# Mutating a minibinder against the probable GTP-binding protein EngB

The target was the bacterial probable GTP-binding protein EngB.

Target sequence: MKGEYVNSPFFVMRNLRFSDMLQIKEVTFVKSITSVKHRPKPLLPEFSFAGRSNVGKSSLINCLLNRNRLAKVSKSPGKTQTLNYFLVNQQFFLVDLPGYGFARVPPAEQNRWKRMIENYLINNKSLCMLYVLVDALVGPKKNDFQLFEWLQFEEIPYQLILTKTDRIGRQKQQQRAVELRQLLNLNNVDSRVILFSSKTKAGRQELLNHMAECLTICKTYKDAFF

Starting minibinder: PTEAELVEAAEIIIRAQTDRFLRSDSRSARIAGQYLRRGHHQAVRAGDSDTLIHMGEQLIRHLGPEVIEALKSVPITDRQREVIEEEFL

The two are predicted to dock like this:
């Protein structure tokens, strides 16, 4: 066995410093899909966004990408749920997952949504991070906890974002974040919750920085193992 | 060693380094730990012995001293230690 170790991406990873900030220079809608078989080619790193309907996901995506009405909120139960792919900087996909927890939606339709999202997450080697949004005022609901348990069971990387934080005071924002971390009993993956407001743009730069770190680690991981 | 013994040794290596990354004060290291954990989980579910062994080899190649330190706190049998030392270190 060789005992010599070379300078490697993994040595850099434990001492990583990011001098380059992620800037959103261009965004292109690519397509909507209902099956993971139709993912865009060539494969690129993916950042996906999930949350209950009306959690503010479309507003966050539009704020993050500095675009108007690029992502739309679906409020119509029974419409076909799709995965919406946006190409960012020719470098990665942002994937807008369908919202869940619509009131008065039949159980069969809720189960179809669940299966589509699970198939997307389990079979996606391109996934760098799943961002799960929770409304800061409302807090997590039963379907949110079901998603968290499943993500932990399947070892899917995810990061919590509290949305609409402008609706509560700063002290309550921090208190909610602590409560959520404790309640979820996180695996120490990244216990900090990103506080976000599309109205004030609070948290936008922190989210971009988090994505930039994930992009670097996706490349480092791929170079080391593939 | 048998393939099963090589896979077992690789999984010990992968778990040790994954746990070390996930407990780090560095956010980048914790994210890397998530990737190792997912990759390990997926390879196990697929029964992909080649990927598991390769992951163990690459961890030693790139992070050998760190992995060796992480292994000191892991209870392993004499046979497991022998396989790790002879085939990966």
């Amino acid at each position: 066995m060789k005992g010599e170790y070379v300078n490697s991406p993994f040595f850099v990873m434990r001492n990583l410093r990011f001098s380059d900030m992620l800037q959103i220079k261009e965004v292109t809608f690519v397509k909507s899909i209902t099956s993971v078989k139709h993912r865009p080619k060539p494969l690129l790193p993916e950042f996906s966004f999930a949350g209950r309907s009306n959690v503010g996901k479309s507003s966050l995506i539009n704020c993050l990408l500095n675009r108007n009405r690029l992502a739309k909120v679906s409020k119509s139960p029974g419409k076909t749920q799709t995965l919406n792919y946006f190409l960012v900087n020719q470098q990665f996909f942002l994937v807008d997952l369908p919202g869940y927890g619509f009131a008065r939606v039949p159980p069969a339709e809720q189960n179809r949504w669940k299966r589509m999202i699970e198939n997307y997450l389990i079979n996606n080697k391109s996934l760098c991070m799943l961002y799960v949004l929770v409304d800061a005022l409302v807090g997590p609901k039963k379907n949110d906890f079901q998603l968290f348990e499943w993500l932990q069971f399947e070892e899917i990387p995810y990061q919590l974002i509290l949305t609409k934080t402008d609706r509560i005071g700063r002290q309550k924002q921090q208190q909610r974040a602590v409560e959520l971390r404790q309640l979820l009993n996180l695996n120490n993956v990244d216990s900090r919750v990103i506080l976000f407001s599309s109205k004030t743009k609070a948290g936008r730069q922190e989210l971009l920085n988090h994505m930039a770190e994930c992009l670097t680690i996706c490349k480092t991981y791929k170079d080391a193992f593939f | 060693p048998t393939e099963a013994e090589l896979v077992e040794a690789a999984e010990i290596i992968i778990r040790a380094q994954t746990d070390r990354f996930l407990r780090s004060d560095s956010r980048s290291a914790r994210i890397a730990g998530q990737y190792l954990r997912r990759g390990h989980h997926q390879a196990v579910r697929a029964g992909d012995s080649d990927t598991l062994i390769h992951m163990g080899e690459q961890l030693i190649r790139h992070l050998g001293p760190e992995v060796i330190e992480a292994l000191k706190s892991v209870p392993i049998t004499d046979r497991q230690r022998e396989v790790i030392e002879e085939e990966f270190l």

All structures and outcomes here were predicted computationally, and none was tested experimentally.

## Y35W/H62F/E87G

In the starting design, the initial reference, binder Tyr35 hydrogen-bonded to the backbone of target Cys128 and lay against Pro157, Ile217, Cys218 and Tyr221. Binder His62 met target Ser8 and Ala224, while Glu87 had no lasting contact.

The mutant ranked about level, so the reference stayed. Trp35 kept the bond to target Cys128, and Phe62 kept its backbone bond to target Ser8. The new rings probably did much the same job as the old ones.

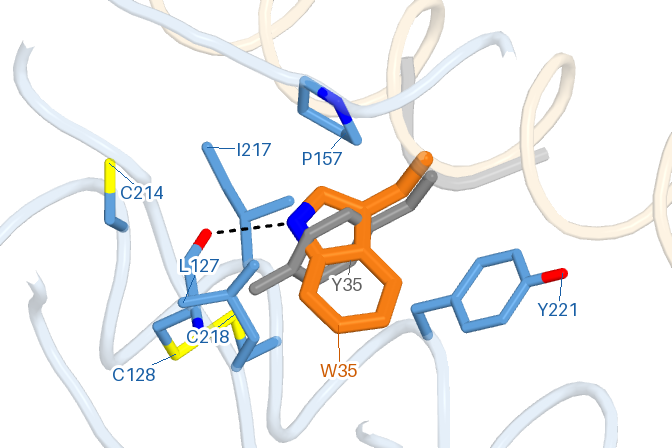
Y35W, with the old side chain gray, the new one orange and target residues, including Cys128, Cys218 and Tyr221, blue. In every panel, a dashed line is a polar contact in that particular model; only those that persist from model to model count as bonds in the text.

## F21M/I31Y/R45N

Binder Phe21 rested on target Phe10, Ile31 sat against target Glu213, Cys214 and Ile217, and Arg45 formed a salt bridge with target Glu154.

This was a far poorer predicted binder and was dropped. Met21 contacted target Tyr221 instead, Tyr31 added a hydrogen bond to target His210, and Asn45 only grazed target Glu154. The lost charge pair, or a ring crowding position 31, could have contributed.

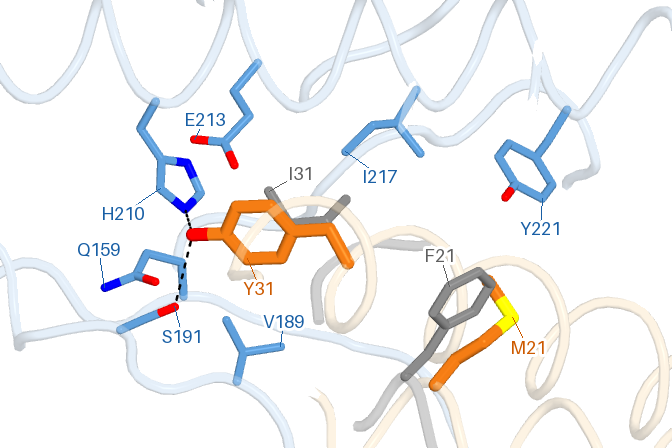
I31Y and F21M near target His210, Glu213, Ile217 and Tyr221.

## I31V/I68V

Two binder isoleucines were shortened: Ile31, against the target helix bearing Glu213, Cys214 and Ile217, and Ile68, which brushed target Tyr5.

The predicted effect was negative, and neither was kept. Val31 touched target Met129, Cys214 and Ile217 but no longer Glu213, and Val68 made no consistent contact. Valine may have underfilled the site at 31, although the two changes were not separated.

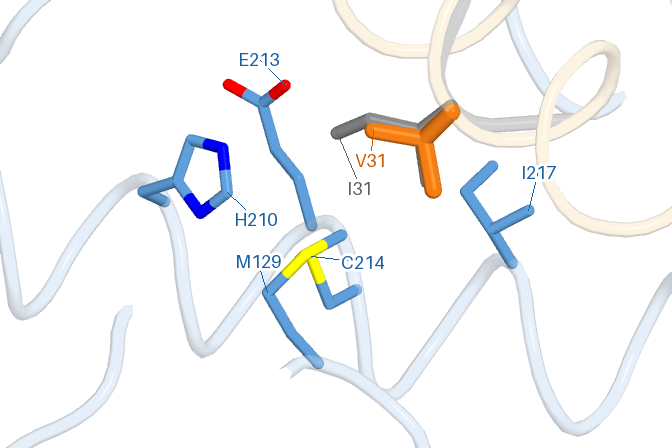
I31V among target Met129, Glu213, Cys214 and Ile217.

## A32S/L63E/E85K

Binder Leu63, in helix 3, leaned on target Phe10 and Phe11. Binder Ala32 and Glu85 only skimmed target Ile217 and Met1, respectively.

Predicted binding was essentially unchanged, leaving the reference in place. Ser32 behaved like alanine, Lys85 had no regular partner, and Glu63 merely brushed target residues 7 to 9. The leucine's aromatic contacts apparently mattered little in this pose.

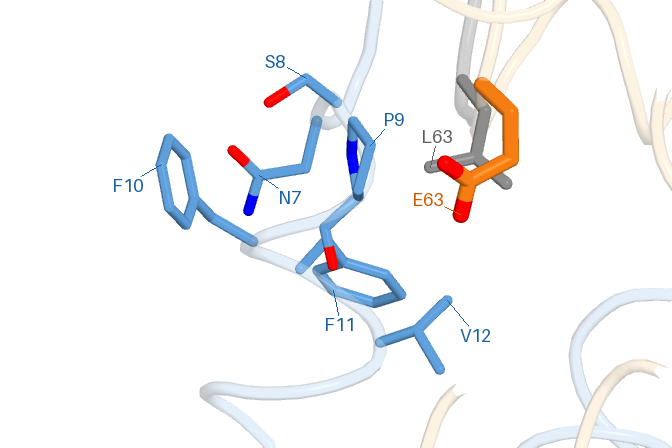
L63E beside target Asn7, Ser8, Pro9, Phe10 and Phe11.

## F21M/Y35N

These mutations removed the binder's Phe21 ring from target Phe10 and its Tyr35 ring from the patch around target Cys128 and Ile217.

By the model, this mutant was far less likely to bind, and it was discarded. It had no reliable placement, so new contacts could not be read. Small, polar asparagine plausibly suited that largely hydrophobic patch poorly, but F21M had now appeared in two large declines and could have been responsible too.

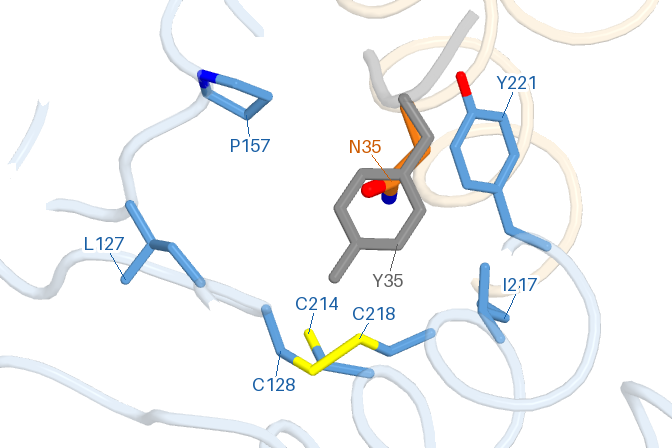
Y35N, with target Cys128, Pro157, Ile217 and Tyr221.

## I31F/G64M/P65L

Binder Ile31 lay against target Glu213, Cys214 and Ile217. In helix 3, Gly64 grazed target Tyr5 and Pro65 rested on it.

The set was predicted to impair binding and was not adopted. The binder shifted, with Phe31 touching target His210, Glu213 and Cys214 but losing Ile217. Leu65 still met target Tyr5, while Met64 found no stable partner. Smaller and larger residues at 31 had both accompanied declines, suggesting that isoleucine fitted well.

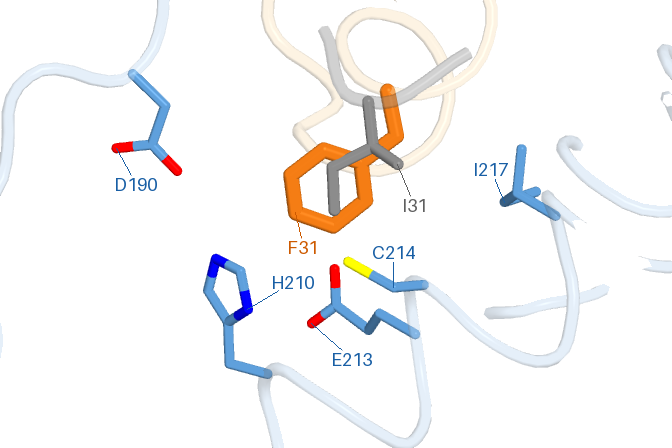
I31F next to target His210, Glu213, Cys214 and Ile217.

## S28Q/Y35H/R38Q

Along binder helix 2, Ser28 hydrogen-bonded to target Glu213, Tyr35 to the backbone of target Cys128, and Arg38 to that of target Leu127.

The ranking hardly moved, and the reference held. Gln28 bonded to the backbone of target Arg17, His35 preserved the Cys128 bond, and Gln38 lay on target Glu155 and Pro157. Position 38 did not seem to need a positive charge.

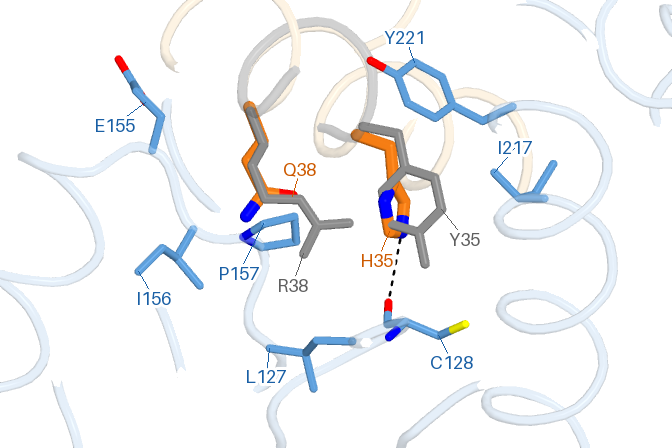
Y35H and R38Q near target Cys128, Glu155, Pro157 and Tyr221.

## R38Y/E66W

Binder Arg38 touched target Pro157 and the Leu127 backbone, while binder Glu66 paired with target Arg14.

The predicted effect was neutral, so neither mutation was retained. Tyr38 bonded to the backbones of target Leu121 and Asn124 and contacted Ile156 and Pro157. Trp66 traded the salt bridge for contact with target Tyr5. Gains and losses may simply have balanced.

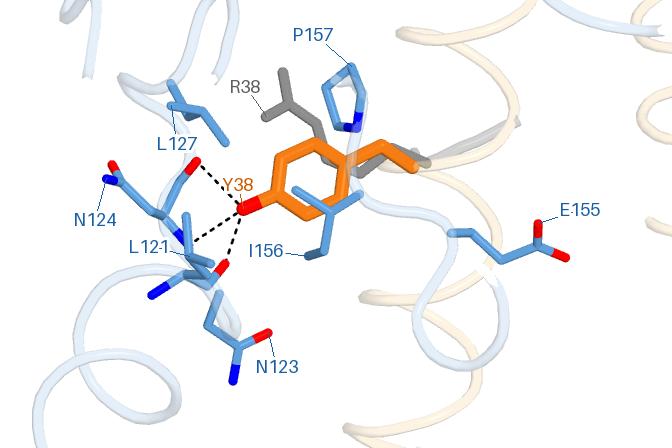
R38Y among target Leu121, Asn124, Ile156 and Pro157.

## Y35L/Q42R/Q58N

Binder Tyr35 occupied the patch around target Cys128, Gln42 lightly touched target Ile122 and Lys125, and Gln58 lay on target Phe225.

This mutant was a better predicted binder and became the reference. The pose shifted, bringing binder Leu35 and Phe21 onto target Phe225. Asn58 hydrogen-bonded to the backbone of target Asp223, while Arg42 made only glancing contacts. Hydrophobic packing around Phe225 may have driven the gain, though no mutation could be credited alone. The tyrosine's hydrogen bond was evidently dispensable.

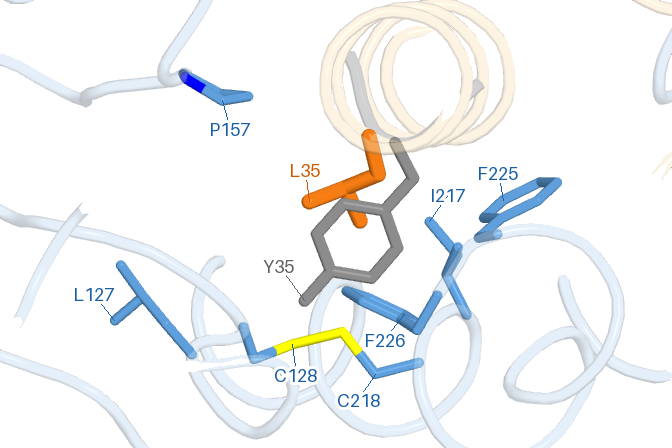
Y35L, with target Cys128, Ile217, Phe225 and Phe226.

## S26N/A29L

Neither binder Ser26, in a loop, nor Ala29, early in helix 2, touched the target consistently in the new reference.

The pair ranked worse and was set aside. Asn26 and Leu29 made no lasting contacts either, but binder Met55 and Leu59 lost target Ala224. The contacts offered no direct explanation.

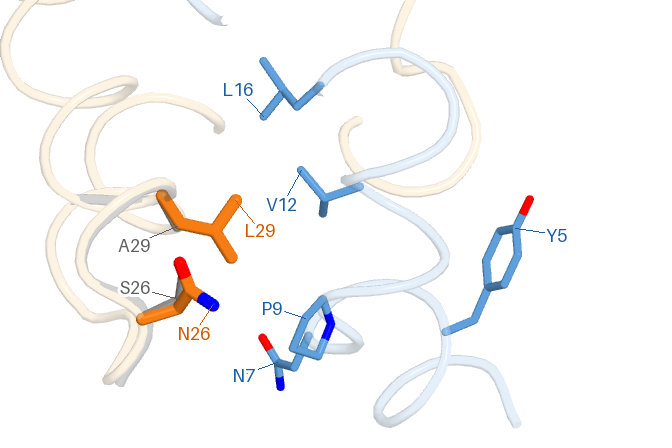
A29L and S26N, with target Tyr5, Pro9, Val12 and Leu16.

## L36I/R45I/M55Y

Binder Leu36 and Met55 both pressed on target Phe225, with Met55 also touching Ala224. Binder Arg45 still paired with target Glu154.

The predicted effect was strongly negative, so the reference stood. Ile36 and Tyr55 both contacted target Phe225, and Tyr55 bonded to its backbone, yet binder Phe21 and Ala32 lost that residue. Ile45 gave up the salt bridge. Disturbed packing and the missing charge were both plausible causes.

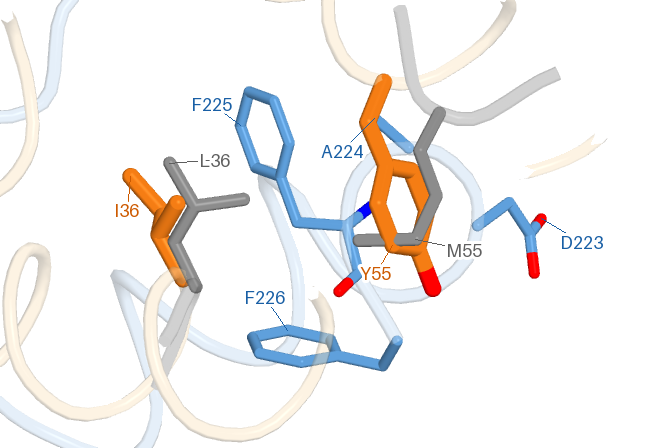
M55Y and L36I around target Ala224, Phe225 and Phe226.

## R20I/A32Q/L36V

Binder Ala32 and Leu36, one helical turn apart, both touched target Phe225. Binder Arg20 had no regular target partner.

The mutant ranked far worse and was not kept. The binder moved: Gln32 met target Phe10 and Ile217, Val36 met target Tyr221, and Ile20 still lacked steady contact. Binder Phe21 lost target Phe225, and Ser28 lost its bond to target Glu213. Enlarging 32 while shrinking 36 probably spoiled the seat for the Phe225 ring.

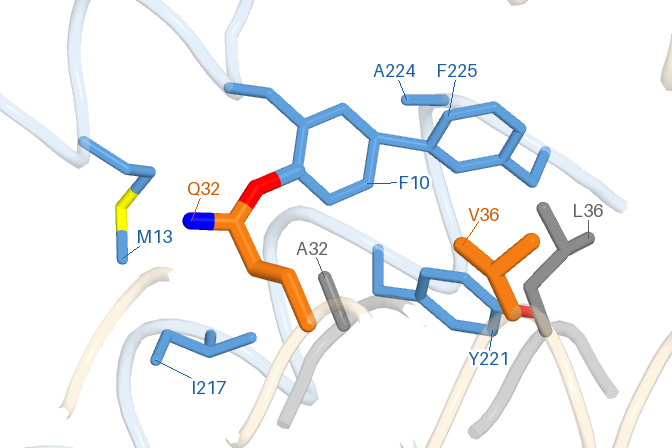
A32Q and L36V near target Phe10, Ile217, Tyr221 and Phe225.

## R38N/H41R

In the reference, binder Arg38 hydrogen-bonded to the backbones of target Leu121, Asn124 and Leu127. Binder His41 lay against target Glu154 and Glu155.

The pair was predicted to improve binding and became the new reference. Arg41 formed salt bridges with both glutamates and bonded to the backbones of target Phe153 and Glu154, while Asn38 bonded to the Glu155 backbone. Binder Leu35 left target Phe225 for Cys128 and Pro157, and Arg37 lost its salt bridge to target Glu155. Arginine's reach and charge likely suited this acidic spot, though neither mutation was tried alone.

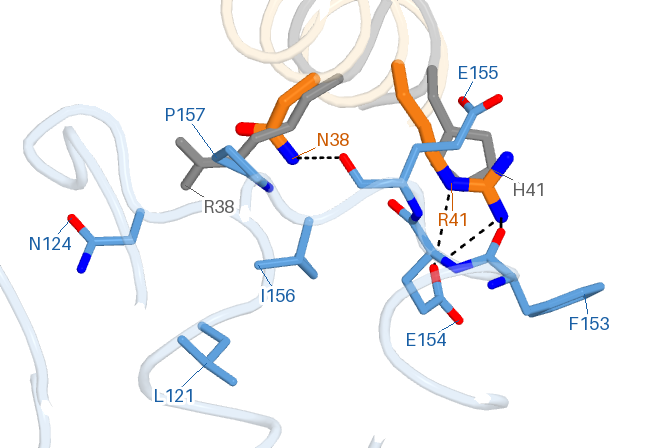
R38N and H41R beside target Phe153, Glu154, Glu155 and Pro157.

## A29I/A32L

Binder Ala29 just brushed target Pro9, and Ala32 sat against target Phe225.

By the model, the mutant was less likely to bind, and the reference remained. Ile29 grazed target Arg14, and Leu32 reached target Phe10, Met13, Ile217 and Tyr221. However, the pose shifted and binder Phe21 again lost target Phe225. With serine tolerated earlier and glutamine also accompanying a decline, position 32 appeared short of room.

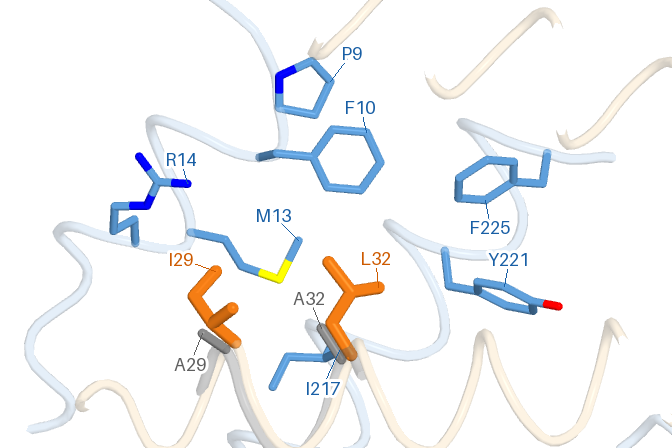
A32L and A29I among target Pro9, Phe10, Met13, Ile217 and Phe225.

## R37L/R42Q

Binder Arg37 lay against target Glu155, and Arg42 against target Asn123 and Lys125.

Predicted binding fell sharply, and both arginines stayed. Leu37 still touched target Glu155, Gln42 bonded to the backbone of target Asn123, and binder Arg61 lost its salt bridge to target Asp223. These modest changes did not explain so large a drop, although removing positive charge near the acidic patch may have contributed.

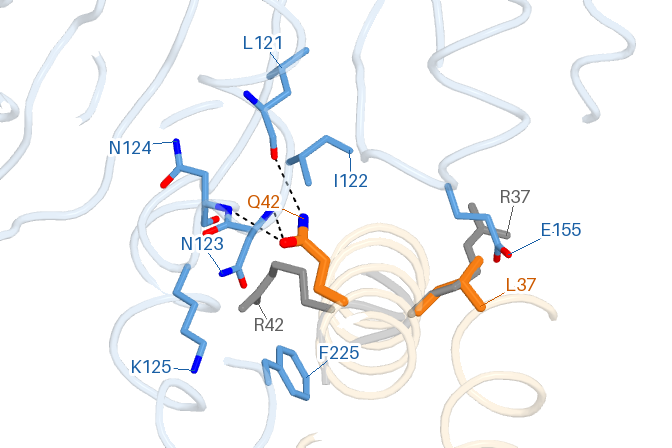
R42Q and R37L, with target Asn123, Lys125 and Glu155.

## The final design

The best design carried Y35L/R38N/H41R/Q42R/Q58N and ranked far better than the start, with a confidently predicted interface.

Final sequence: PTEAELVEAAEIIIRAQTDRFLRSDSRSARIAGQLLRNGHRRAVRAGDSDTLIHMGENLIRHLGPEVIEALKSVPITDRQREVIEEEFL

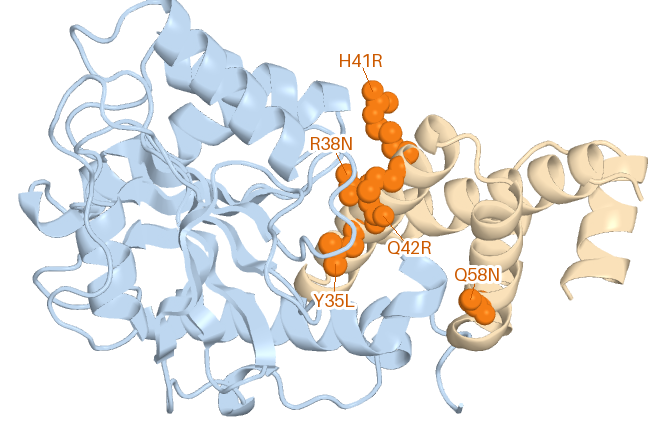
The final complex, with the target pale blue, the binder pale orange and the side chains changed from the start as orange spheres.

## What this target wants from a binder

The predictions favored an interface carried by binder helix 2, with fitted nonpolar side chains: Ile31 against target His210, Cys214 and Ile217, and Leu35 against target Cys128, Pro157, Ile217 and Cys218. Binder Phe21, a small residue at 32, Leu36 and Met55 together cradled target Phe225.

Around target Glu154 and Glu155, the model preferred positive charge, with binder arginines at 37, 41 and 45, plus Arg42 by the neighboring loop. Polar binder residues supplied hydrogen bonds: Ser28 to target Glu213, and Gln34, Asn38 and Asn58 to the backbones of target Tyr158, Glu155 and Asp223, respectively.

The predictions argued against resizing Ile31, adding bulk at 29 or 32, placing a beta-branched residue at 36, replacing Phe21 with methionine, or removing those arginines. Every mutant combined several changes, so these preferences are inferences. Extra contacts were no guarantee of better predicted binding, especially when packing around target Phe225 was disturbed.